The starting design was a helical minibinder of 71 residues, modelled against an Smr domain-containing protein from the Bacteroidota/Chlorobiota group.

Target sequence: MLRRPTLTDDGRAVTLDLHGARIAEAEHLARRAAQEASGAGRSTLRIVHGASTTDWDGGNRTVKTALLDLLDSGALDAWVASEHLTEGAMLLGLSASGAPDRRRLTIGDL

Starting design: MEKFLKKLKIVKKIVESLKDDEQVQKIKRRVKVFEKKINSAIKTGEVSDEIITSLKLQYKHIIFKIKDKLN

Predicted complex (target, then binder):
């Protein structure tokens, strides 16, 4: 069955699962998630893009490479202070600027 | 960690030789992230398999971007 992006929020960390997203959708959701999670006082944003996604062999654009390009462009700098890359996900440390919001974020907020 | 320091030195030298445009600026930004990660691992002395894997991913991405620039 078709996978659609999902978002979970435990009040401290947000996980955005981008399986099923097209590249433009993934870029939009990643930017919105960084913005909303930072604004809600979350510590981290985990963006899941899958270990099987790779561009090492020929420059094919993927969700993974598009997200890395987004990071490298500085587009997320207002909300992201640090990063840690893993095979299937990237862990982003957020620039927390407010008290944690009790309301949990959902994918519909993006 | 000595292997990653050698890799860092090599990619820094390559990137310095490239025409400095927006694409190269993005590569330089990624190289700085790679350097910070290497230096942090050296300073703490804690080098887990997770850290090694993350460093390998950083290097692969840098090499991919350099090859793309040179294409």
């Amino acid at each position: 069955m078709l996978r659609r992006p999902t978002l979970t929020d435990d009040g401290r960390a947000v996980t955005l699962d981008l399986h099923g997203a097209r590249i433009a959708e993934a870029e939009h959701l990643a930017r919105r998630a960084a913005q909303e999670a930072s604004g809600a006082g979350r510590s981290t944003l985990r963006i899941v893009h899958g270990a099987s996604t790779t561009d090492w062999d020929g420059g094919n654009r993927t969700v993974k490479t598009a997200l890395l390009d987004l990071l490298d462009s500085g587009a997320l700098d207002a909300w992201v202070a640090s990063e840690h890359l893993t095979e299937g996900a990237m862990l982003l440390g957020l620039s927390a600027s407010g008290a944690p919001d009790r309301r949990r974020l959902t994918i519909g907020d993006l | 960690m000595e292997k990653f320091l050698k890799k860092l030195k090599i990619v820094k030298k390559i990137v310095e030789s490239l025409k400095d445009d927006e694409q190269v600026q993005k590569i330089k930004r990624r190289v700085k992230v790679f350097e910070k990660k290497i230096n942090s691992a050296i300073k703490t002395g804690e080098v887990s398999d997770e850290i090694i894997t993350s460093l390998k991913l950083q290097y692969k991405h840098i090499i991919f971007k350099i090859k793309d620039k040179l294409n």

All structures were predicted, and each effect reported here came from a computed assessment of the interface, not from a measurement.

The binder sat with its second and third helices across a target helix, a strand and the nearby loops. From the second helix, Lys26, Arg29 and Arg30 gathered around target Asp72, while Val33 and Lys37 met the strand at target Glu83 and His84. On the third helix, Glu50, Ser54, Leu57 and Gln58 followed that strand. Further along, binder Lys60, His61 and Phe64 lay against target Trp56, and binder Lys65 paired with target Asp69.

## Trial 1: Gln58 to Val

Binder Gln58, which rested against target Leu85 from the third helix, was mutated to Val. The variant ranked far worse than the starting design and was dropped. It could not be placed reliably on the target, so no contacts were available to explain the loss. Valine is shorter and branches close to the backbone, which may have cost both reach and helix stability.

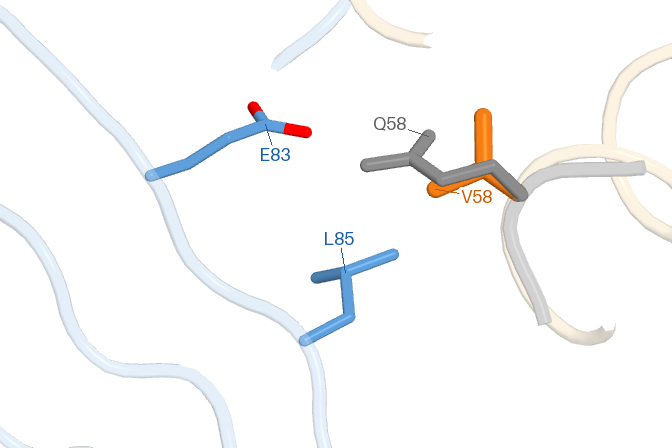
Binder Gln58 to Val near target Glu83 and Leu85, with the old side chain in gray, the new one in orange and target residues in blue. The close-ups each come from a single predicted structure, whose polar contacts are dashed; the discussion ignores those that don't recur across predictions.

## Trial 2: Arg30 to Lys

On the second helix, binder Arg30 formed salt bridges with target Asp72 and Glu83. Its mutation to Lys was predicted to be very harmful, and Arg stayed. The model found no dependable arrangement for the complex. Positive charge alone seemed insufficient here, perhaps because arginine's broad guanidinium group can span two carboxylates more readily than lysine's single amine.

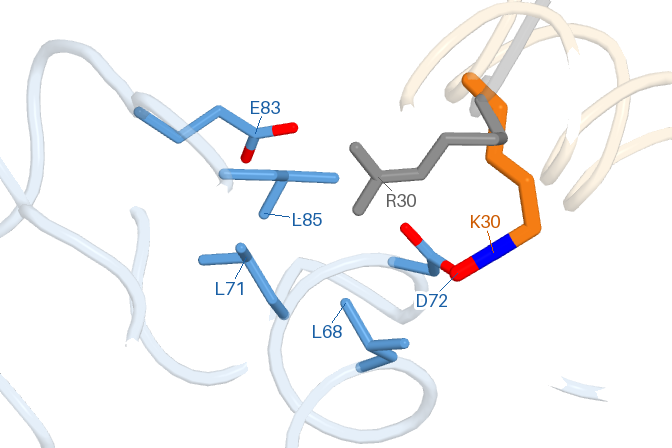
Binder Arg30 to Lys, with target Leu68, Leu71, Asp72, Glu83 and Leu85.

## Trial 3: His61 to Val

Binder His61, on the third helix, touched target Trp56 and Leu68 and hydrogen-bonded to target Asp72. With Val in its place, the design ranked about the same, and the mutation was not kept. Val held both nonpolar contacts but lost the hydrogen bond, while binder Lys65 gained a salt bridge to target Asp72. The bond was probably either dispensable or offset by the new pairing.

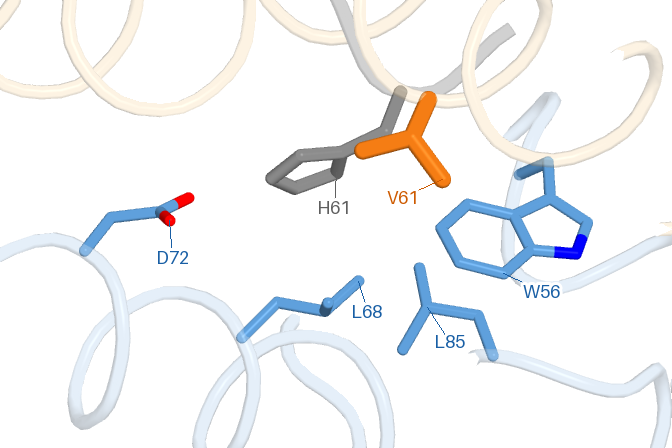
Binder His61 to Val among target Trp56, Leu68, Asp72 and Leu85.

## Trial 4: Leu57 to His

His replaced binder Leu57, a third-helix residue lying across target Leu85, Thr86 and Glu87. This ranked far worse, leaving the working design unchanged. The binder's position became too uncertain for contacts to be read. A polar, rigid ring may have been a poor substitute for the aliphatic side chain that covered the end of the strand.

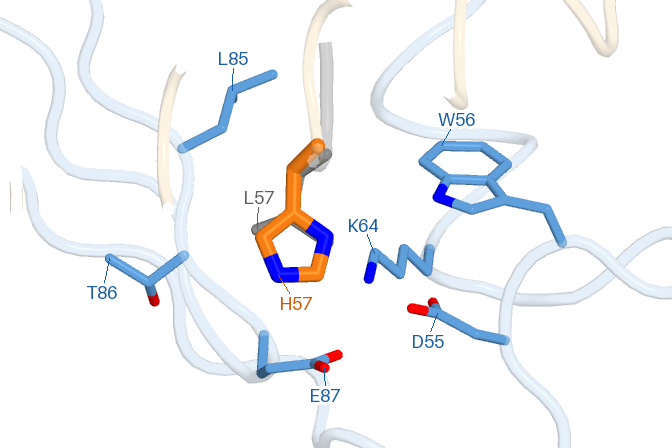
Binder Leu57 to His beside target residues including Trp56, Leu85, Thr86 and Glu87.

## Trial 5: Lys37 to Phe

From the second helix, binder Lys37 hydrogen-bonded to target His84 and to the backbone of target Glu83. Changing it to Phe was predicted to be harmful, so Lys was retained. No trustworthy model of the complex emerged. A phenyl ring can make neither hydrogen bond, which was a plausible cause of the decline.

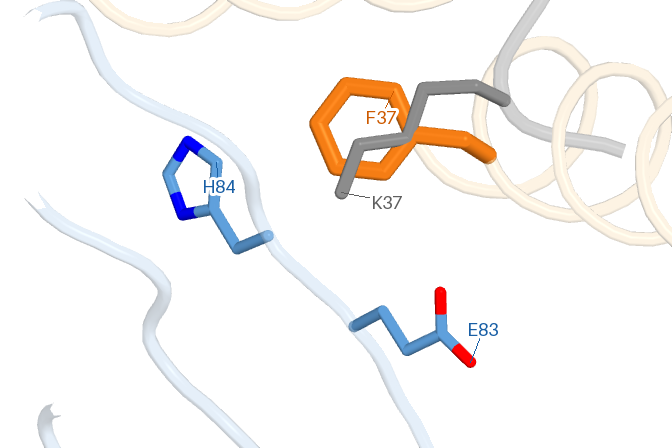
Binder Lys37 to Phe next to target Glu83 and His84.

## Trial 6: Lys37 to Ser

The same binder Lys37, with its bonds to target Glu83 and His84, was next mutated to Ser. The result ranked far worse than the working design and was set aside. Again the docking was uncertain. Serine can donate a hydrogen bond but is much shorter, so the two substitutions together suggested that this position needed both a donor and the length to reach the strand.

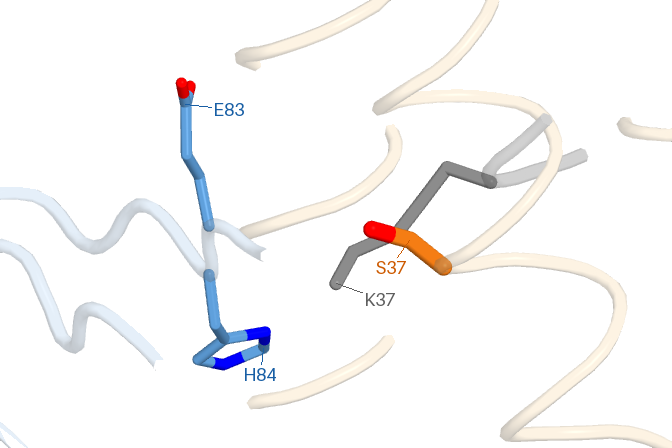
Binder Lys37 to Ser, shown with target Glu83 and His84.

## Trial 7: His61 to Gln

Gln was substituted for binder His61, which contacted target Trp56, Leu68 and Asp72. The design ranked worse, and His remained. Of those three partners, Gln kept only Leu68. Binder Lys65 gained a salt bridge to target Asp72, and binder Arg29 lost its bond to the backbone of target Leu71. Since Val had held on to the tryptophan without penalty, losing that contact was a likely cause.

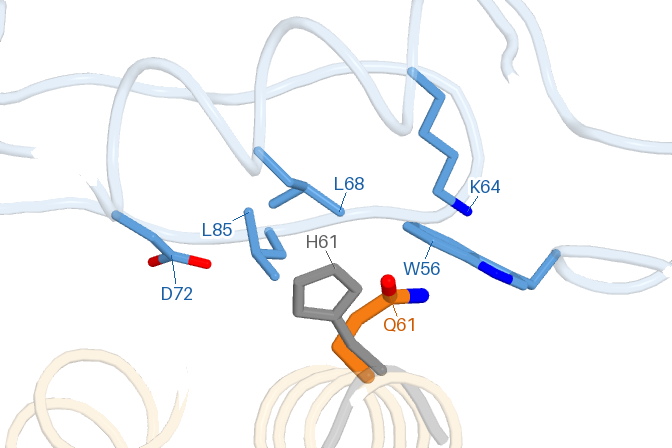
Binder His61 to Gln near target residues including Trp56, Leu68 and Asp72.

## Trial 8: His61 to Tyr

Binder His61, still set against target Trp56 and Leu68 and bonded to target Asp72, was mutated to Tyr. This was predicted to be very helpful, and the variant became the working design. Tyr kept both nonpolar contacts and reached target Thr65, although it made no bond to Asp72. Elsewhere, binder Lys26 gained a salt bridge to target Asp69, while binder Leu57 and Lys60 lost contact with target Leu85 and Trp56, respectively. The larger ring probably filled the space between the target's loop and helix more completely.

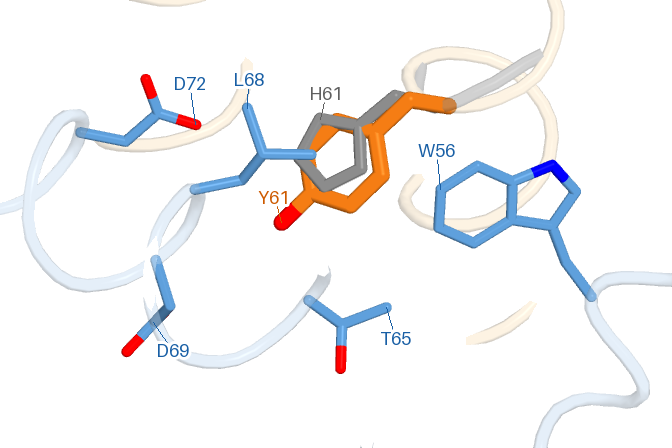
Binder His61 to Tyr among target Trp56, Thr65, Leu68, Asp69 and Asp72.

## Trial 9: Ser54 to Asp

On the third helix, binder Ser54 hydrogen-bonded to the backbone of target Leu85. Mutating it to Asp gave a design that ranked better, and Asp54 was carried forward with Tyr61. Asp preserved the backbone bond and also leaned against target His84, hydrogen-bonding to it. Binder Gln58 gained a bond to target Glu83, and the Leu57 and Lys60 contacts lost in the previous trial returned. Binder Val33 parted from target Glu83, and binder Glu50 lost its bond to target His84. The short carboxylate appeared to suit the strand, engaging its backbone and a side chain together.

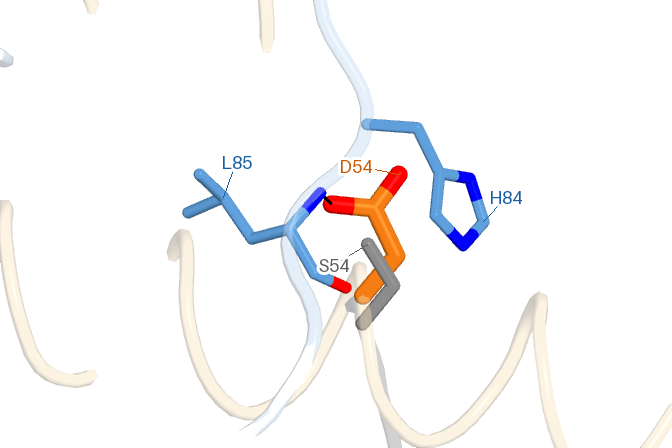
Binder Ser54 to Asp beside target His84 and Leu85.

## Trial 10: Tyr61 to Arg

In the working design, binder Tyr61 touched target Trp56, Thr65 and Leu68, and now also bonded to the backbone of target Asp69. Replacing it with Arg ranked far worse, so Tyr stayed. Arg formed salt bridges with target Asp69 and Asp72 and kept Leu68, but left Trp56 and Thr65. Binder Lys26 lost its own bridge to Asp69. The added charge may have competed for acids that already had partners, while giving up the ring's packing.

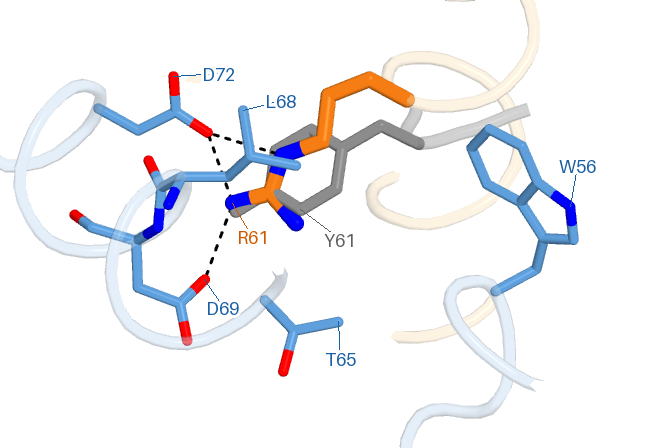
Binder Tyr61 to Arg, with target Trp56, Thr65, Leu68, Asp69 and Asp72.

## Trial 11: Arg29 to Lys

Binder Arg29, on the second helix, bonded to the backbone of target Leu71, lay against target Asp72 and paired with target Asp77. A mutation to Lys was predicted to be harmful and was not adopted. Lys kept the salt bridge and the packing, but its backbone bond moved to Asp72. So small a shift did not clearly explain the result, though arginine may have linked Leu71 and Asp77 with better geometry.

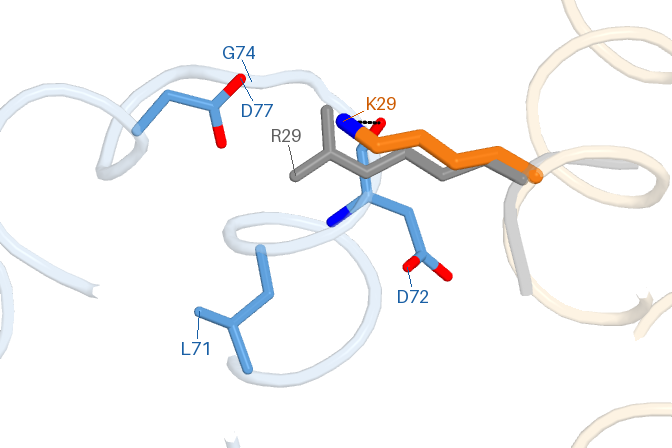
Binder Arg29 to Lys near target Leu71, Asp72, Gly74 and Asp77.

## Trial 12: Asp54 to Tyr

Tyr took the place of binder Asp54, which engaged target His84 and the backbone of target Leu85. The variant ranked far worse and was discarded. Tyr lay against both residues and bonded to target Glu83, but made neither of Asp's hydrogen bonds. Binder Lys37 and Gln58 also lost their bonds to target Glu83. The bulky ring probably disturbed the close polar fit along the strand.

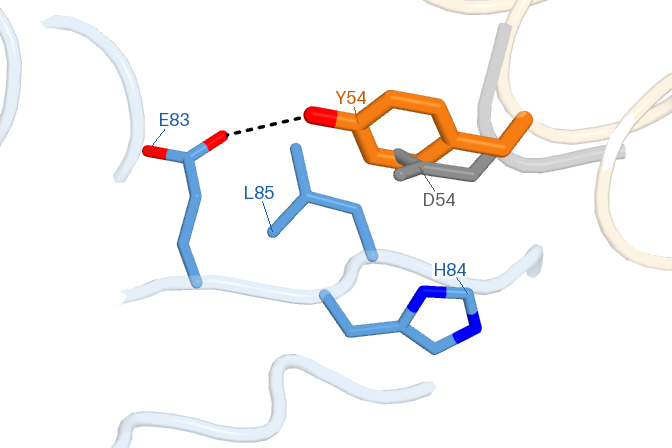
Binder Asp54 to Tyr alongside target Glu83, His84 and Leu85.

## Trial 13: Asp54 to His

Binder Asp54, bonded to target His84 and Leu85, was then mutated to His. This ranked worse, and the working design kept Asp. His touched target Glu83, His84 and Leu85 and retained the backbone bond, but not the bond to His84. Binder Lys37 and Gln58 again lost their bonds to target Glu83. As with Tyr, a ring seemed to add surface contact at the expense of neighbouring hydrogen bonds.

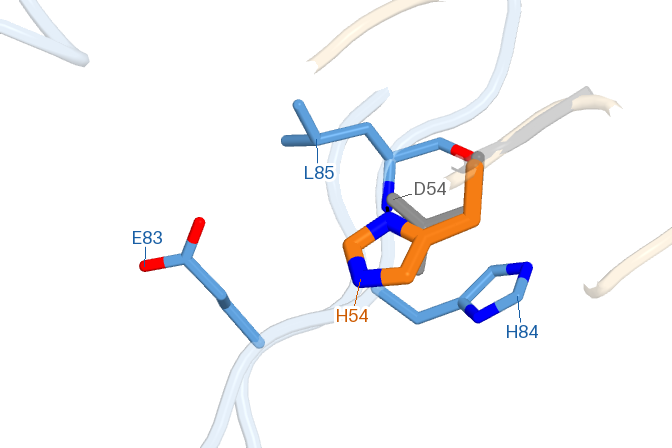
Binder Asp54 to His, shown with target Glu83, His84 and Leu85.

## Trial 14: Lys65 to Met

Late in the third helix, binder Lys65 formed a salt bridge with target Asp69. Its mutation to Met was predicted to be harmless but brought no gain, so Lys remained. Met only grazed target Asp72, and binder Tyr61 lost its bond to the target backbone. The salt bridge apparently mattered little, possibly because binder Lys26 also paired with target Asp69.

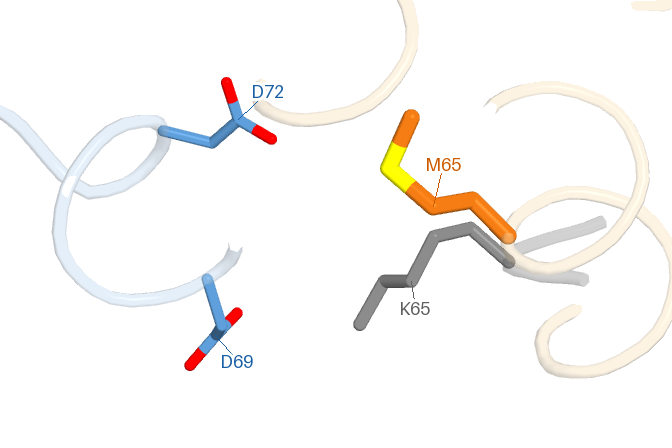
Binder Lys65 to Met near target Asp69 and Asp72.

## Trial 15: Lys60 to Gln

Binder Lys60, which lay along target Trp56 from the third helix, was changed to Gln. The ranking was essentially unchanged, and the mutation was not carried forward. Gln maintained the contact and added a hydrogen bond to the tryptophan. This suggested that the positive charge was not essential and that the new bond offered no net advantage.

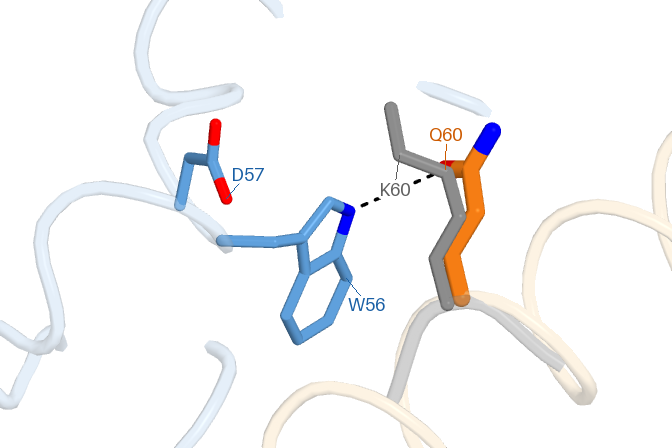
Binder Lys60 to Gln beside target Trp56 and Asp57.

## Trial 16: Tyr61 to Phe

Binder Tyr61 sat against target Trp56, Thr65 and Leu68 and bonded to the backbone of target Asp69. Mutation to Phe, which removes only the hydroxyl, ranked about level with the working design, and Tyr was kept. Phe preserved all three packing contacts without the hydrogen bond, and binder Lys26 lost its salt bridge to target Asp69. The benefit of Tyr therefore seemed to come mainly from its ring.

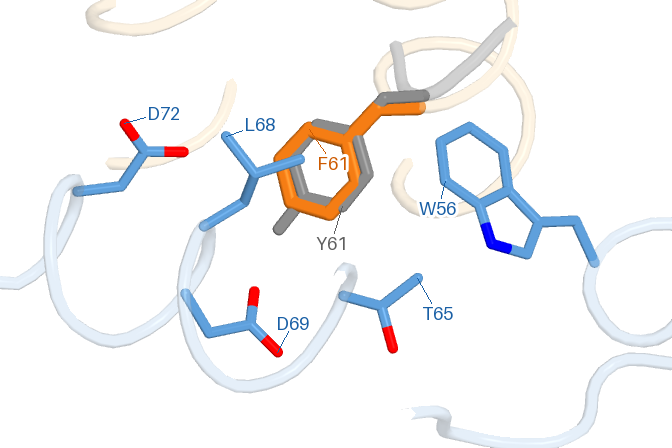
Binder Tyr61 to Phe among target Trp56, Thr65, Leu68, Asp69 and Asp72.

## The final design and what the predictions favored

The best design carried two mutations, His61 to Tyr and Ser54 to Asp. It ranked far better than the starting design, and its interface was predicted with confidence.

Final design: MEKFLKKLKIVKKIVESLKDDEQVQKIKRRVKVFEKKINSAIKTGEVSDEIITDLKLQYKYIIFKIKDKLN

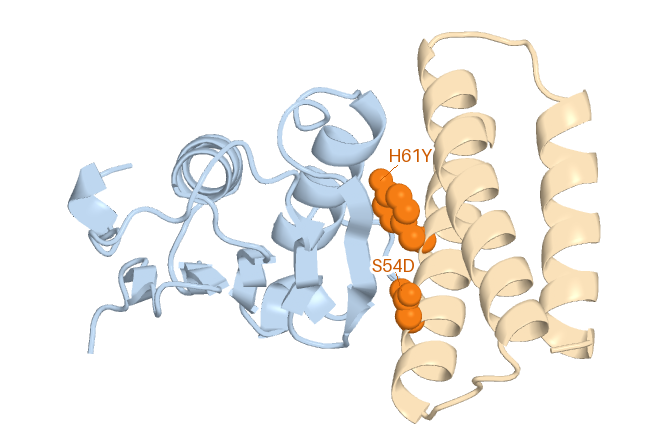
The whole final complex, with the target in pale blue, the binder in pale orange and the side chains of binder Asp54 and Tyr61 as orange spheres.

The predictions favored a six-membered aromatic ring, Tyr or Phe, at binder position 61, where it could meet target Trp56, Thr65 and Leu68 together. Val only matched the original His, and Gln and Arg, which both lost the tryptophan contact, were disfavored.

Along the target strand, they favored a small hydrogen-bonding residue at binder position 54, with Asp ahead of Ser and of the bulkier His and Tyr. They also favored keeping the binder's long donor Lys37, aliphatic Leu57 and unbranched, polar Gln58, although few alternatives were tried and those gave no reliable structures. Facing target Asp72, Asp77 and Glu83, arginine was preferred at binder positions 29 and 30, especially 30.

Binder positions 60 and 65 each tolerated an uncharged replacement and looked the most open to change. The changes to avoid, on these predictions, were exchanging the two arginines for lysine, crowding the strand with rings, and trading the aromatic packing at position 61 for extra salt bridges.